Substitutions in a minibinder against a Flavobacterium DUF1697 protein

The target is a DUF1697 domain-containing protein from Flavobacterium.

Target sequence: MKSYVALLRGINVSGQKLIKMETLRKVMEDFGFQNIKTYIQSGNILFDTTGNMTPETLEKQIHDLIEAHFGFDVSVVVTDREMLQWISVNNPYLKEKEIDLKKLYVTFLDSEPSKENIQTLLNANFEPDEIILKGRIIFMKYNNPAGNSKLNNKLIENKLKVTATARNWNTTLKLLALFEERVVS

Starting binder sequence: NEEIKIMIEAMAEEVKEENRQELVDELKSGTLDPKKWLKKLPDDEDEKQFMRDNFKYYEKNKEEFIKVGQ

All structures and binding effects described here are computed, not measured.

The first variant is E13V, in the binder's first helix, where the glutamate packs against and hydrogen-bonds to target Q41. Given this substitution, the model would expect essentially unaltered binding. The valine makes no steady contact with the target, which suggests that the glutamate contributes little on balance. The starting design remains the parent.

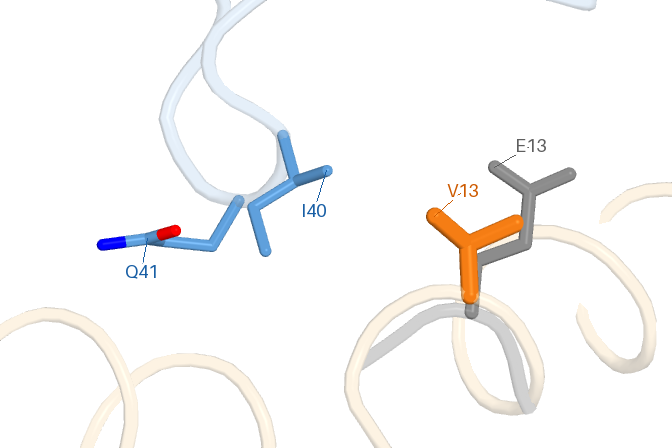
E13V near target I40 and Q41, with the old side chain in gray, the new one in orange and target residues in blue. Only one of the repeated predictions is pictured each time, with dashes for its possible hydrogen bonds; the description keeps to bonds found in a majority of the models.

Binder D43, a loop residue, forms a salt bridge with target K102. Following D43F, the complex is predicted to be less stable. The variant cannot be placed on the target with confidence, so its contacts are unknown, although a bulky aromatic ring may suit this polar site poorly. The parent is retained.

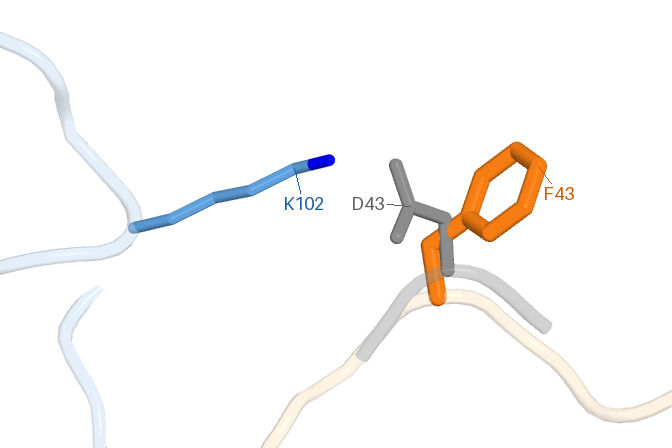
D43F beside target K102, with the variant superimposed on the parent's pose.

Consider A10I, in the first helix, where the alanine rests against target N12 and Q41. Relative to the parent, predicted affinity is raised. The isoleucine keeps these contacts and also reaches target L18, probably filling space that the methyl group leaves empty. A10I is carried forward.

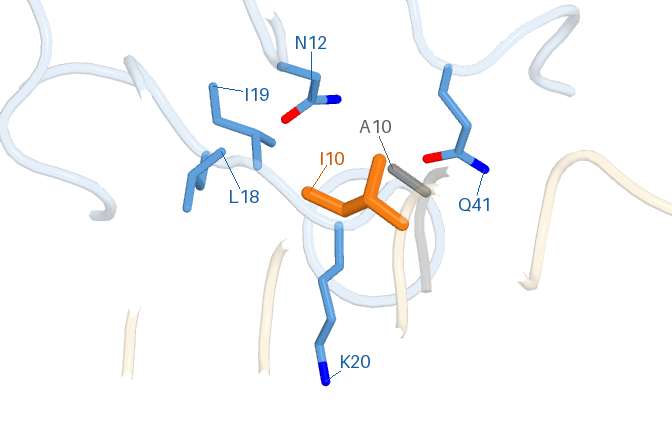
A10I among target N12, L18, I19, K20 and Q41.

F50W alters a ring in the binder's fourth helix that packs against target N12, V13, Q41 and S42. According to the prediction, this variant binds worse than the parent. The tryptophan gains a hydrogen bond to the backbone of target N12 but loses V13 and S42, suggesting that the larger ring sits less well. F50 stays.

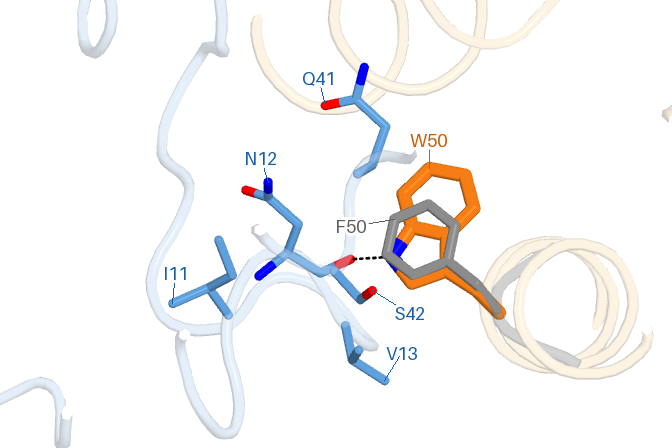
F50W with target I11, N12, V13, Q41 and S42.

In the current parent, binder E13 hydrogen-bonds to target Q41 and lies near the like-charged target E22. Given E13K, the model would expect improved binding. The lysine packs against Q41, and binder I6 regains a contact with target K20. Since the uncharged valine made no difference in the starting design, the gain may come from the positive charge near E22 or the long side chain against Q41, beyond simply removing the acid. E13K joins A10I in the parent.

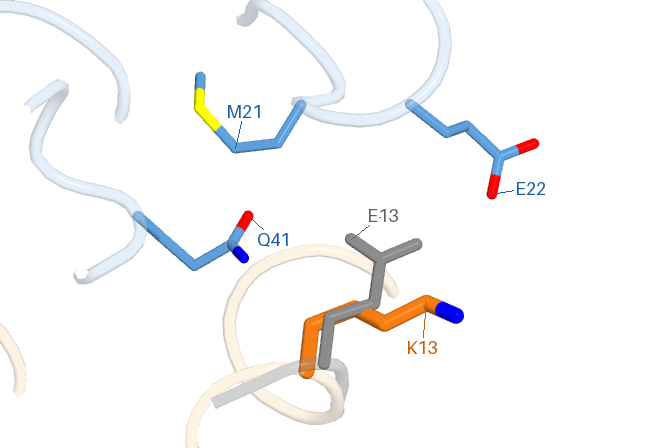
E13K near target M21, E22 and Q41.

Binder E47, in the fourth helix, lies against target I40. Following E47P, the modelled complex is less stable. The proline still touches I40, so the contacts do not explain the loss; its rigid ring and missing amide hydrogen may disturb the helix. The substitution is dropped.

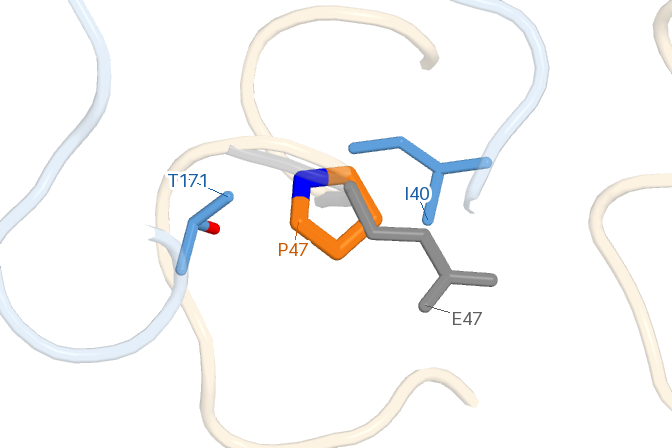
E47P with target I40 and T171.

Consider N54H, further along that helix, where the asparagine hydrogen-bonds to the backbone of target N12 and S14. Predicted affinity falls far below that of the parent. The histidine instead packs on target V13 and bonds to the backbone of G15. The compact amide probably matches the backbone of this target loop in a way that the ring cannot. N54 is kept.

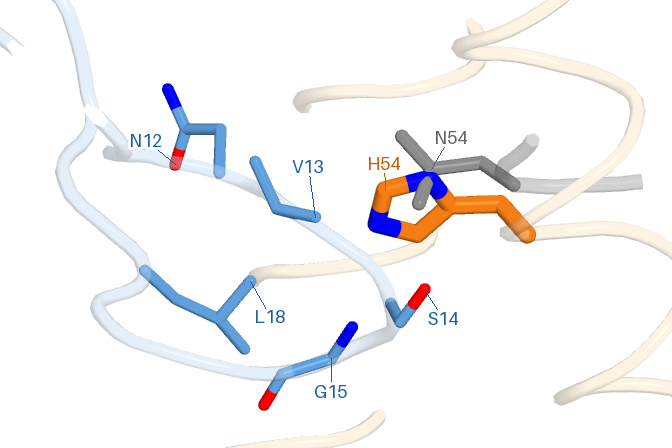
N54H beside target N12, V13, S14, G15 and L18.

I10F replaces the binder isoleucine lying against target N12, L18 and Q41. According to the prediction, the variant binds much worse than the parent. The phenylalanine keeps these neighbors and adds target I19 and K20, but binder E9 loses its packing on K20, as does binder E47 on target I40. The site seems to have room for isoleucine, whereas an aromatic ring shifts the surrounding interface. I10 stays.

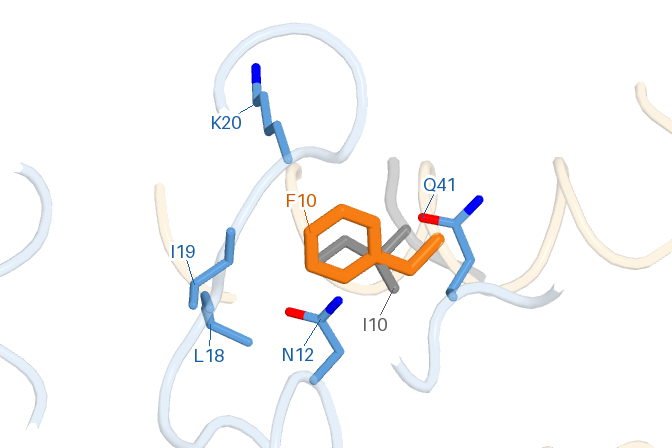
I10F among target N12, L18, I19, K20 and Q41.

Binder D43 now has a backbone hydrogen bond to target N170 as well as its salt bridge with K102. Given D43V, the model would expect greatly diminished binding. The valine has no lasting contact with the target. As with phenylalanine, a hydrophobic side chain may be out of place here, and branching close to the backbone could strain the loop. The parent is unchanged.

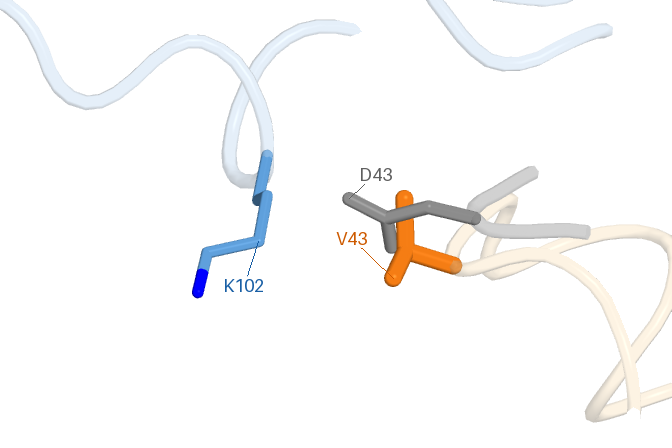
D43V beside target K102.

F50Y adds a hydroxyl to the binder ring that contacts target N12, V13, Q41 and S42. Following this substitution, the complex is predicted to be far less stable. Like tryptophan, tyrosine bonds to the backbone of N12 and loses S42, and binder E3, K13 and E14 also lose packing contacts. Both results suggest a close fit around phenylalanine that an added hydrogen bond cannot replace. F50 is retained.

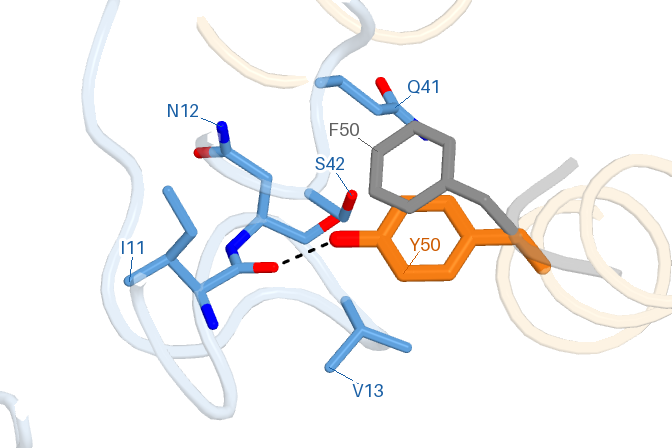
F50Y with target I11, N12, V13, Q41 and S42.

Consider Y57D, in the fourth helix, where the tyrosine covers target S14 and G15. Relative to the parent, computed affinity is sharply lowered. The aspartate touches only S14, and some packing by the binder's first helix is lost. A short, charged side chain is probably a poor substitute for a flat ring lying over glycine. Y57 stays.

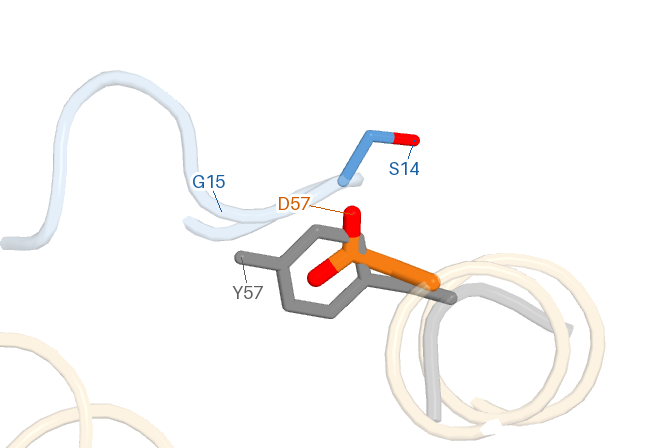
Y57D beside target S14 and G15.

D43S again replaces the binder aspartate that engages target K102 and N170. According to the prediction, this variant binds about as well as the parent. The serine only grazes N170, so the salt bridge appears dispensable. The losses with phenylalanine and valine therefore more likely reflect their shape or hydrophobicity than the missing charge. The parent keeps D43.

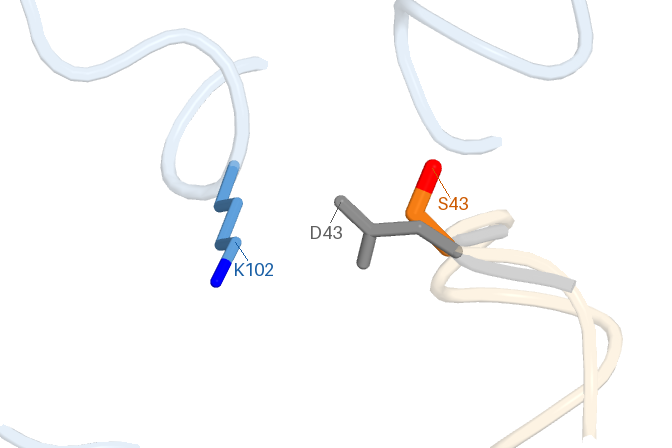
D43S beside target K102.

Binder D46, early in the fourth helix, packs against target R167, N168 and T171, hydrogen-bonding to T171 and the backbone of N168. Given D46Q, the model would expect improved binding. The glutamine gives up T171 but keeps R167 and N168, reaches Y105 and adds a bond to the backbone of A166. Its longer side chain ends in an amide that can both donate and accept hydrogen bonds, which likely suits this target strand. D46Q is carried forward.

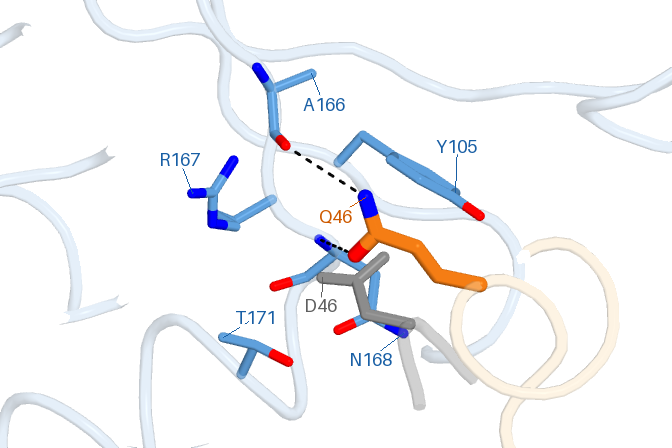
D46Q with target Y105, A166, R167, N168 and T171.

In the binder loop, D44 hydrogen-bonds to target N168 and N170. Following D44Q, the modelled complex is much less stable. The glutamine loses these bonds and makes only faint contact with N170, while binder Q46 shifts from target Y105 and A166 toward T171. The short carboxylate may both anchor the loop and help position Q46. D44 is kept.

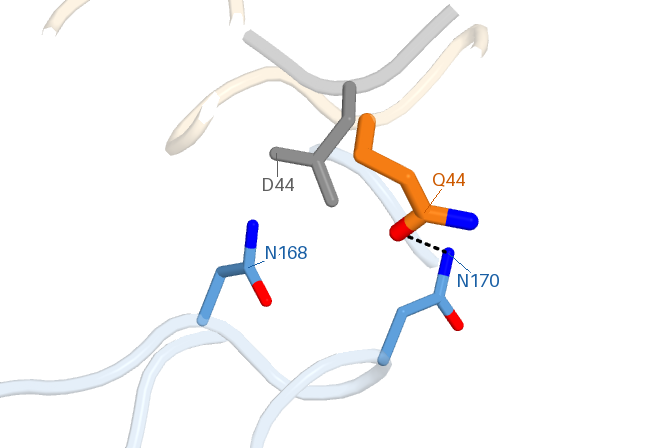
D44Q beside target N168 and N170.

Consider Q46L, which replaces the binder glutamine that packs on target Y105, R167 and N168 and bonds to the backbone of A166 and N168. Predicted affinity is far lower than the parent's. The leucine retains Y105 and R167 but makes neither hydrogen bond, and binder D44 loses its bond to target N170. Polar bonding to the strand, which aspartate also partly supplies, appears to matter more than packing alone. Q46 stays.

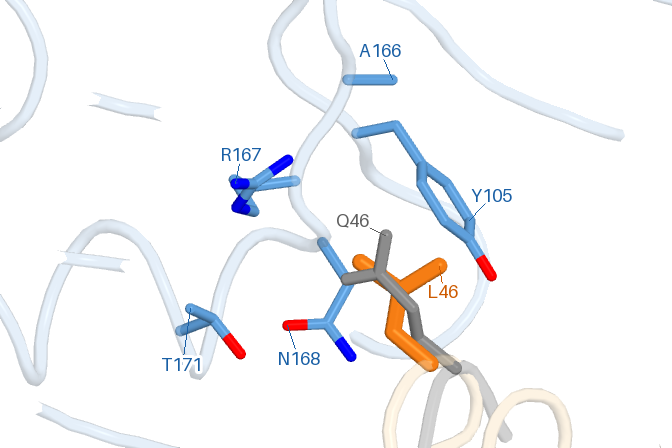
Q46L with target Y105, A166, R167, N168 and T171.

The best design combines A10I, E13K and D46Q. It has a confidently modelled interface and is predicted to bind far better than the starting design.

Final binder sequence: NEEIKIMIEIMAKEVKEENRQELVDELKSGTLDPKKWLKKLPDDEQEKQFMRDNFKYYEKNKEEFIKVGQ

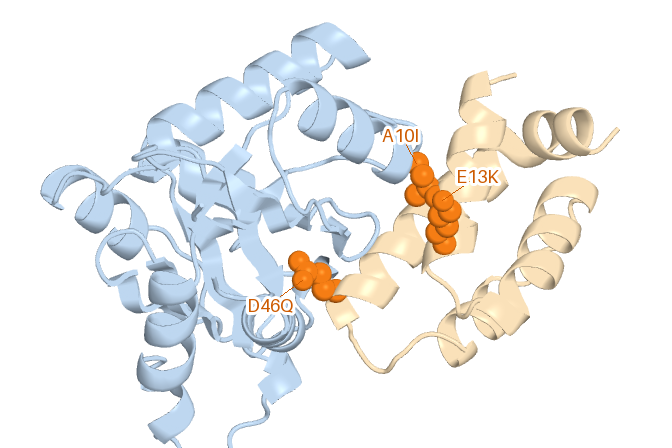
The final complex, with the target in pale blue, the binder in pale orange and side chains that differ from the start as orange spheres.

Against this target, the predictions favor closely fitted side chains around the loop from N12 to L18 and around Q41. On the binder, these are a medium-sized aliphatic residue, isoleucine, at position 10, phenylalanine at 50, asparagine at 54 to bond to the target backbone, and the tyrosine ring at 57. Lysine is favored over glutamate at binder position 13, near target E22. Along target A166 to N170, the predictions favor hydrogen-bonding residues, namely a short aspartate at binder position 44 and a longer glutamine at 46. Position 43 accepts either of two small polar residues, aspartate or serine.

The predictions disfavor larger rings at binder positions 10 and 50, histidine at 54, aspartate at 57, glutamine at 44, hydrophobic residues at 43 and 46, and proline at 47. Added contacts tend not to help when they displace those already in place.